Student: The target is a PadR family transcriptional regulator from Bacillales: MNNKVALTESIYYILLSLEEPLHGYGIIQKINRLSNDRIDMAAGTLYGALNTLIKKEWIELVSENGPKGKKEYQITDIGIEVLQQEILRLKELVTNGDLYLRGELY

The starting antibody Fv, numbered sequentially along each chain, is: VH: EVQLQESGPGLVKPSQSLSLTCTVTGYSISSGYWWNWLRQLPGNKLEWMGYILTKRFINYNPSLKRRISITRDTSKNQFFLQLNSVTTEDTATYYCARSKLNRGLAMDYWGQGTSVTVSS VL: DIQMTQTTSSLSASLGDRVTISCRASQDIYNDLNWYQQKPDGTVKLLIYYASNLFSGVPSRFSGSGSGTDYSLTISNLDQDDIATYFCQQNWFPPYTFGGGTKLEIK

A model of the two together, with the target as the first chain:
């Protein structure tokens, strides 16, 4: 599918966080670490985003009996493809940005 | 232990279609890896042909244009290559391989390869 | 397409030597480069990913280095098992292209 809509930074980081199953508060902590403390996502905002991603089938609920009895989420194959396409979009942007900085972009 | 094994005819006539099967054991092809086809042409020329993640998420090398099709059958834990309208230039050793996003899309397990000759 | 060049197609060395195999990309690939070993029987194994990360189970005498467009695979203390052809591959942008290979032989 060639309908490449840029992901928000929050959605991008949620998908990155869910290679392994993880519960909601764990996702908030991982996003904070990955962003070098720049992103401090509120719990309500996170769970709204998780619900949207579940509806899109980009992530799924994979355990009710995870560590400490918490619900856990994981990226799906659809989510992995979405993440792959976003990474390729960002690679194009980086390559052209570097060309601009070197005076080589037309 | 994950194992991949290519199978199919070793000889194909020009203008016909080349069909290969990769049988995967020790791991489910449904589990979030890219399942790749590659070939090695004469002169050590390795070429990535394409991969499949799901039936909707397939990516092909543009050099193979509309000649290539990659499909899978999750019930048999197999994925397939079809290359149409072959010529002698498609003579190669064909490989299937697995890759995952978080390892730089590196192909960590390869099949042993199967030789295909295209000749009259 | 990103072109990958291994200018040395064949290399002869002695047991115990240190050898370096070079690979150059036609553009910056941001260390997204893999090294593979193909044994004479056709068996292919991953050695290095992301330019310098040693894949699990690969002997530490293999190492990768480089950045930008220029990358290298170094094999220290050359062993009989190292007789193979070595390929680099960029993974920055599809199609994922390979170098032409460097065949290593023992004198």
């Amino acid at each position: 599918m060639n309908n490449k809509v840029a992901l928000t930074e929050s959605i991008y980081y949620i998908l990155l966080s869910l290679e392994e199953p993880l519960h909601g508060y764990g996702i908030i902590q991982k996003i904070n670490r990955l962003s070098n403390d720049r992103i401090d996502m509120a719990a309500g905002t996170l769970y709204g985003a998780l619900n949207t991603l579940i509806k899109k089938e980009w992530i799924e609920l994979v355990s009710e009996n995870g560590p400490k009895g918490k619900k856990e989420y994981q990226i799906t194959d659809i989510g992995i493809e979405v993440l792959q396409q976003e990474i390729l979009r960002l690679k194009e942007l980086v390559t052209n940005g570097d060309l601009y900085l070197r005076g080589e972009l037309y | 232990e994950v194992q991949l094994q290519e199978s199919g005819p070793g000889l194909v006539k020009p203008s016909q279609s080349l069909s290969l099967t990769c049988t995967v054991t020790g791991y489910s092809i449904s589990s979030g890896y890219w399942w790749n086809w590659l070939r090695q042409l004469p002169g050590n020329k390795l070429e990535w042909m394409g991969y499949i993640l799901t039936k909707r998420f397939i990516n092909y090398n543009p050099s193979l244009k509309r000649r290539i099709s990659i499909t899978r059958d999750t019930s048999k834990n197999q994925f397939f290559l079809q290359l149409n309208s072959v010529t002698t230039e498609d003579t190669a050793t064909y490989y299937c391989a697995r890759s995952k996003l978080n390892r730089g899309l590196a192909m960590d397990y390869w099949g042993q390869g199967t030789s295909v000759t295209v000749s009259s | 397409d990103i072109q990958m060049t291994q200018t040395t197609s064949s290399l002869s060395a002695s047991l115990g030597d240190r050898v370096t195999i070079s690979c150059r990309a036609s553009q910056d690939i941001y260390n997204d480069l893999n090294w593979y070993q193909q044994k004479p029987d056709g068996t292919v194994k991953l050695l290095i990913y992301y330019a310098s990360n040693l894949f699990s189970g690969v002997p530490s005498r293999f190492s990768g280095s480089g950045s930008g467009t220029d990358y290298s695979l170094t094999i220290s203390n050359l062993d009989q098992d190292d007789i193979a052809t070595y390929f680099c591959q960029q993974n920055w942008f599809p199609p994922y292209t390979f170098g032409g290979g460097t065949k290593l032989e023992i004198k």

Tutor: All structures and binding effects here are predictions from computer-modelled interfaces, not measurements.

Student: What do VH R56K and VL Y30H do in the first round?

Tutor: VH Arg56 grazes target Ile78, while VL Tyr30 lies against target Val94 and Asp98, hydrogen-bonding to the latter. Predicted binding is about unchanged, so the start remains the incumbent, our best design so far. The lysine has no steady partner, the histidine only skims tyrosine's, and VL Trp92 loses its hydrogen bond to target Thr95. New packing of VL Phe93 against target Lys91 may compensate.

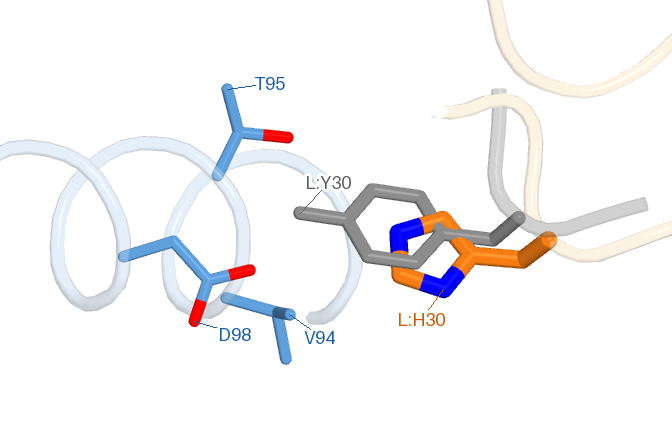
VL Y30H near target Val94, Thr95 and Asp98, with the old side chain gray, the new one orange and target residues blue. Only one of the repeated predictions is pictured each time, with dashes for its possible hydrogen bonds; the text goes by what most predictions agree on, which may be fewer bonds.

Student: What about VH L53I with VH L101R?

Tutor: Leu53, in CDR-H2, rests against target Asp77, Ile80 and Glu81, and Leu101, in CDR-H3, against target Leu83 and Ile87. The pair is predicted to bind worse. The isoleucine makes no steady contact, and the arginine forms a salt bridge with target Glu19, which loses its bonds to VH Lys100 and Asn102. The design probably sacrifices hydrophobic packing merely to exchange salt bridges.

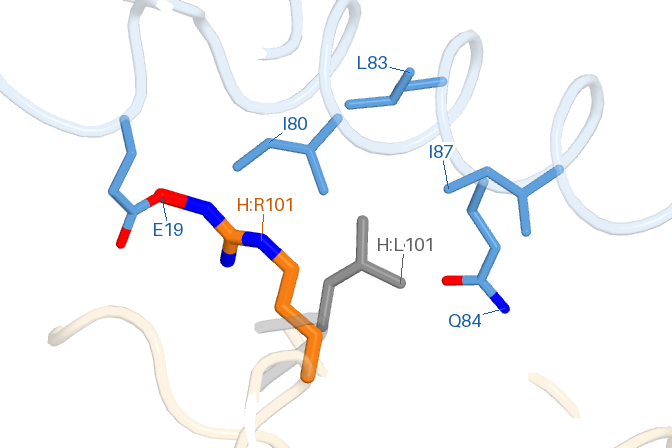
VH L101R with target Glu19, Leu83 and Ile87.

Student: And VH G32R with VH K100Q?

Tutor: Gly32's backbone hydrogen-bonds to target Asp77, and Lys100 pairs with target Glu19. The prediction is roughly level, so the incumbent stays. Both interactions disappear, but the arginine settles against target Ile80, perhaps offsetting them.

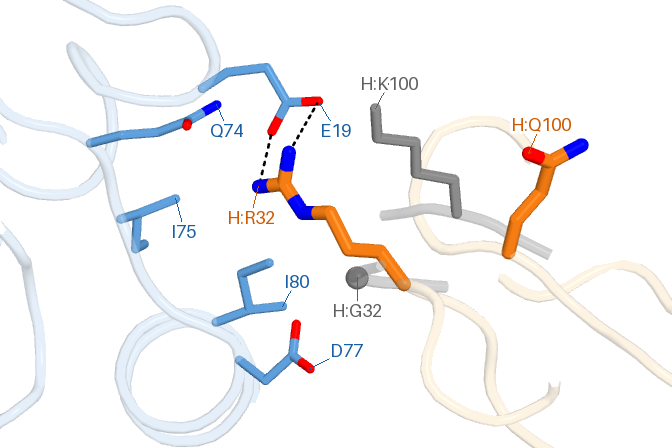
VH G32R and K100Q with target Glu19, Asp77 and Ile80.

Student: How do VH L53N and F57H fare?

Tutor: In CDR-H2, Leu53 covers target Asp77, Ile80 and Glu81, and Phe57 meets target Ile78 and Glu81. This is a large predicted loss. No reliable bound arrangement emerges, so lost nonpolar packing is only a guess at the cause.

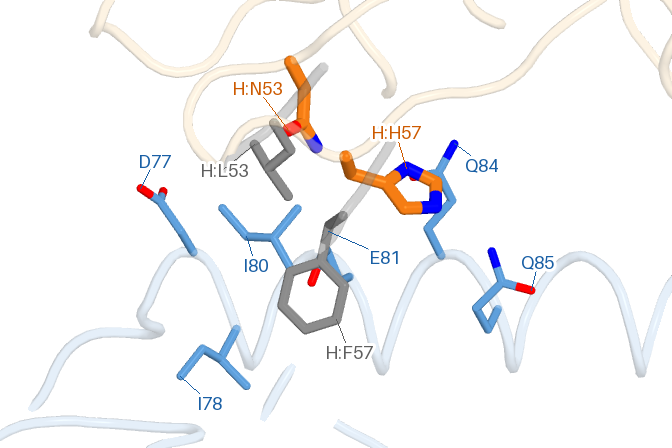
VH L53N and F57H with target Asp77, Ile78, Ile80 and Glu81.

Student: What happens with VH W34F and N59Q?

Tutor: Trp34, in CDR-H1, sits against target Ile80 and Gln84, while Asn59 has no steady partner. The design is predicted to bind better and becomes the incumbent. Phenylalanine keeps both contacts, and glutamine just reaches target Gln84 and Leu88. Among other shifts, VH Phe57 gains target Gln85 and VL Phe93 gains target Lys91, while VL Pro94 leaves target Leu88. A smaller ring may let the interface resettle, but either swap could be responsible.

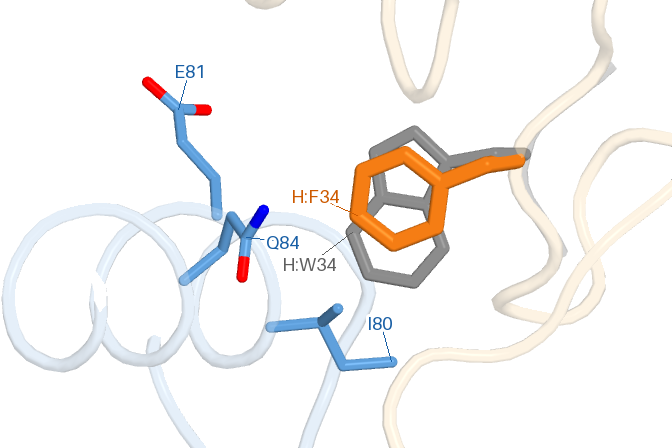
VH W34F with target Ile80, Glu81 and Gln84.

Student: On that background, what does VH F57R do?

Tutor: Phe57 now spans target Glu81, Gln84 and Gln85. Replacing it brings a predicted loss. Arginine retains only Glu81, and VL Tyr96 loses its hydrogen bond to target Gln84, although VL Asp28 gains a salt bridge to target Arg102. This polar stretch of helix seems to prefer a broad ring to a complementary charge.

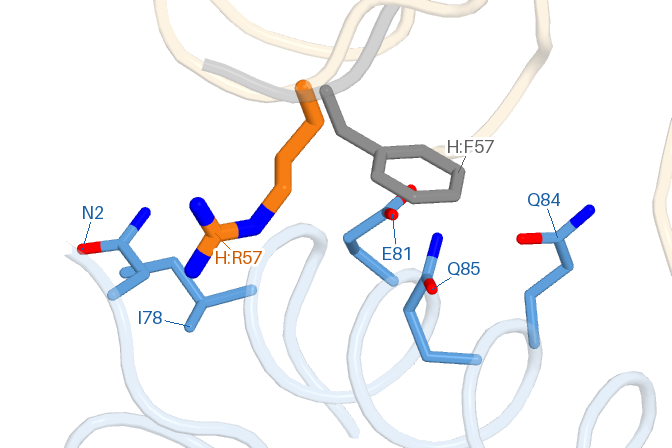
VH F57R with target Glu81, Gln84 and Gln85.

Student: And VH K100R?

Tutor: Lys100 forms a salt bridge with Glu19 in a target loop. Predicted binding hardly moves, and lysine stays. Arginine makes the same bridge, suggesting that either positive group serves.

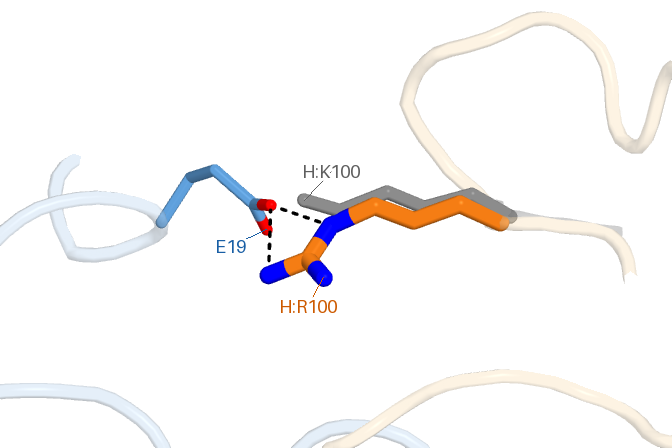
VH K100R with target Glu19.

Student: What about VH L101F with VL N91Y?

Tutor: VH Leu101 touches target Leu83, Gln84 and Ile87, and VL Asn91 makes a backbone hydrogen bond to target Lys91. Together the swaps are predicted to bind worse. That bond survives and phenylalanine adds target Ile80, but VH Phe34 and VL Tyr96 lose target Gln84, and VL Phe93 loses target Lys91. The extra bulk may displace neighbours.

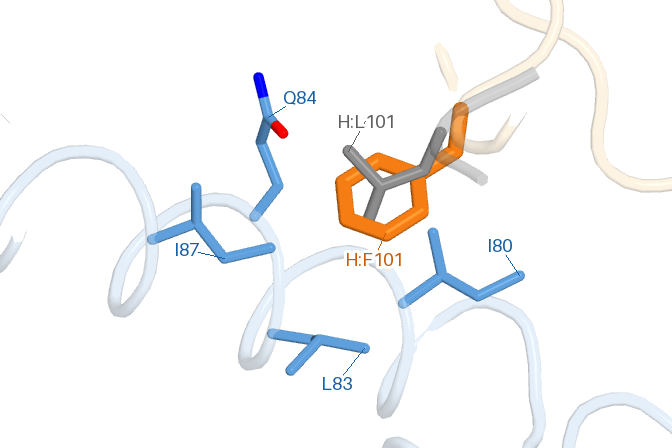
VH L101F with target Ile80, Leu83, Gln84 and Ile87.

Student: What comes of VH S30R?

Tutor: Ser30, in CDR-H1, only brushes target Asp77. The round is a predicted tie, leaving the incumbent in place. Arginine also just brushes it, so the nearby opposite charge yields no salt bridge.

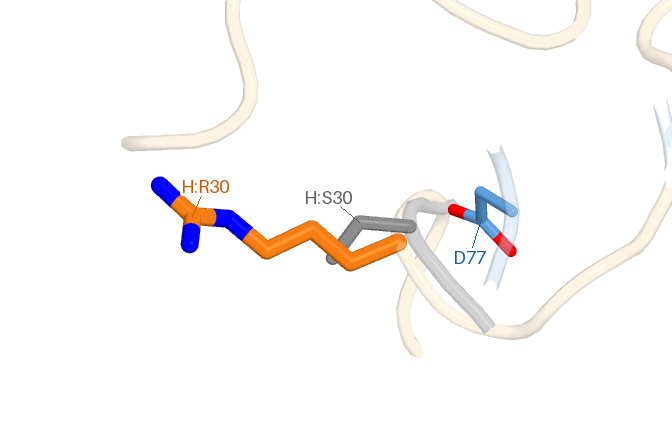
VH S30R with target Asp77.

Student: And VH G32E with VL Y30N?

Tutor: VH Gly32 bonds through its backbone to target Asp77, and VL Tyr30 engages target Val94 and Asp98. The result is predicted to bind far worse. Glutamate keeps the backbone bond but puts negative charge near target Glu19, while asparagine holds neither of tyrosine's partners. Repulsion and lost packing may both contribute.

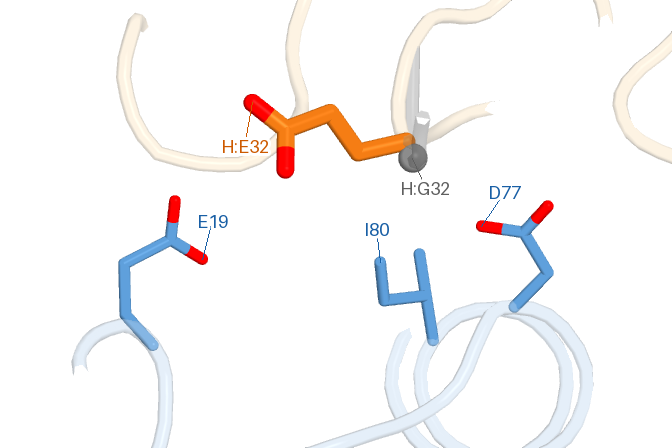
VH G32E with target Glu19, Asp77 and Ile80.

Student: How about VH R56T and N102S?

Tutor: Arg56 now grazes target Glu81, and Asn102 leans against target Glu19. This pair gives a predicted gain and is carried forward. Threonine still only grazes Glu81, whereas serine hydrogen-bonds to Glu19. A small hydroxyl suiting that carboxylate is a plausible reason, though neither swap is tested alone.

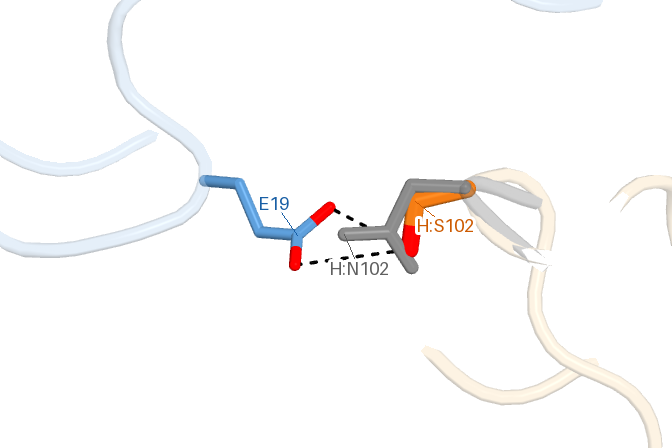
VH N102S with target Glu19.

Student: What do VH L53N and F57H do on this incumbent?

Tutor: Here Leu53 contacts target Ile80 and Glu81, and Phe57 covers target Glu81, Gln84 and Gln85. Again the predicted loss is large. Asparagine merely skims target Asp77 and Ile80, and histidine keeps only Glu81. Smaller, more polar groups apparently cover this helix poorly.

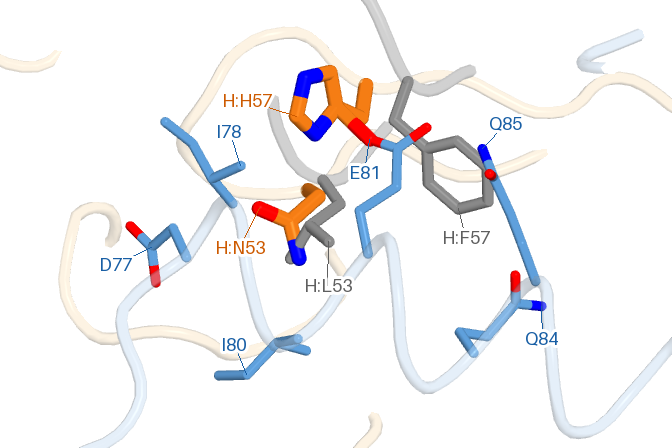
VH L53N and F57H with target Ile80, Glu81, Gln84 and Gln85.

Student: And VL N91T?

Tutor: Asn91, in CDR-L3, has that backbone hydrogen bond to target Lys91. The threonine version is predicted to bind better and takes over as incumbent. The bond persists, while VL Phe93 shifts from target Leu88 to Thr95. The gain belongs to this swap, perhaps because a compact, branched side chain adjusts the loop; its own contact does not explain it.

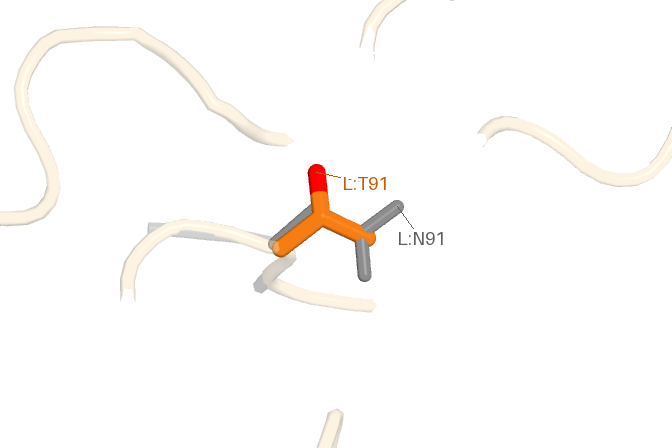
VL N91T, with no target residue close enough to be drawn.

Student: What does VH S31G do?

Tutor: Ser31 lightly touches target Asp77. Predicted binding stays much the same, so serine remains. Glycine keeps that faint contact, suggesting the hydroxyl adds little.

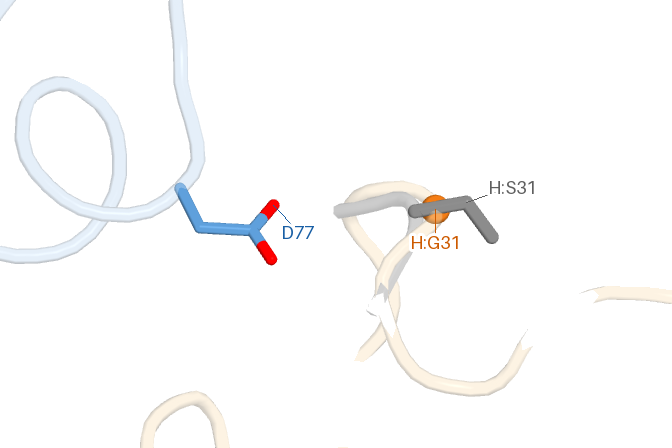
VH S31G with target Asp77.

Student: What about VH Y51T with VL Y30E?

Tutor: VH Tyr51 hydrogen-bonds to target Gln84, and VL Tyr30 still engages target Val94 and Asp98. The round ends in a predicted loss. Threonine has no steady contact, glutamate sits near the like-charged Asp98, and VH Phe57 loses target Gln84. Shorter reach and repulsion are both likely costs.

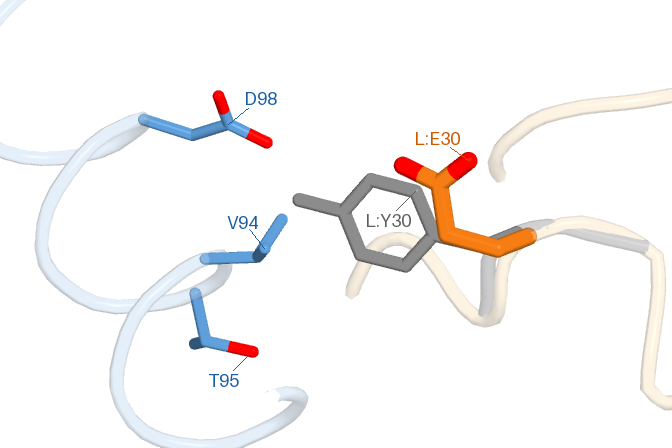
VL Y30E with target Val94, Thr95 and Asp98.

Student: Which design is best overall?

Tutor: The one carrying VH W34F, R56T, N59Q and N102S with VL N91T. Its interface is modelled with confidence, and it is predicted to bind far better than the start: VH: EVQLQESGPGLVKPSQSLSLTCTVTGYSISSGYFWNWLRQLPGNKLEWMGYILTKTFIQYNPSLKRRISITRDTSKNQFFLQLNSVTTEDTATYYCARSKLSRGLAMDYWGQGTSVTVSS VL: DIQMTQTTSSLSASLGDRVTISCRASQDIYNDLNWYQQKPDGTVKLLIYYASNLFSGVPSRFSGSGSGTDYSLTISNLDQDDIATYFCQQTWFPPYTFGGGTKLEIK

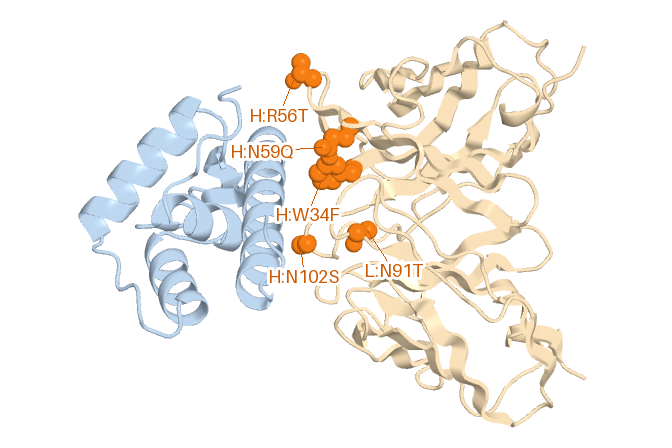
The final complex, with the target pale blue, the binder pale orange and side chains that differ from the start as orange spheres.

Student: So what does this target want from a binder?

Tutor: The predictions favor nonpolar and aromatic cover along the target helix from Ile80 to Ile87, supplied by VH Phe34, Leu53, Phe57 and Leu101. VH Tyr51 and VL Tyr96 add hydrogen bonds to target Gln84, and the VH Gly32 backbone bonds to target Asp77. Target Glu19 suits a small donor at VH 102 and accepts lysine or arginine at VH 100, though that charge may be dispensable.

Further along, target Lys91 takes a salt bridge from VL Asp32 and backbone bonds from VL Thr91 and Trp92, with threonine favored over asparagine. The rings of VL Tyr30, Trp92 and Phe93 cover the target from Lys91 to Asp98.

The predictions disfavor arginine at VH 57. On the less certain evidence of paired swaps, they also disfavor polar replacements at VH 53 and 57, larger residues at VH 101 and VL 91, and new acidic side chains near target Glu19 or Asp98.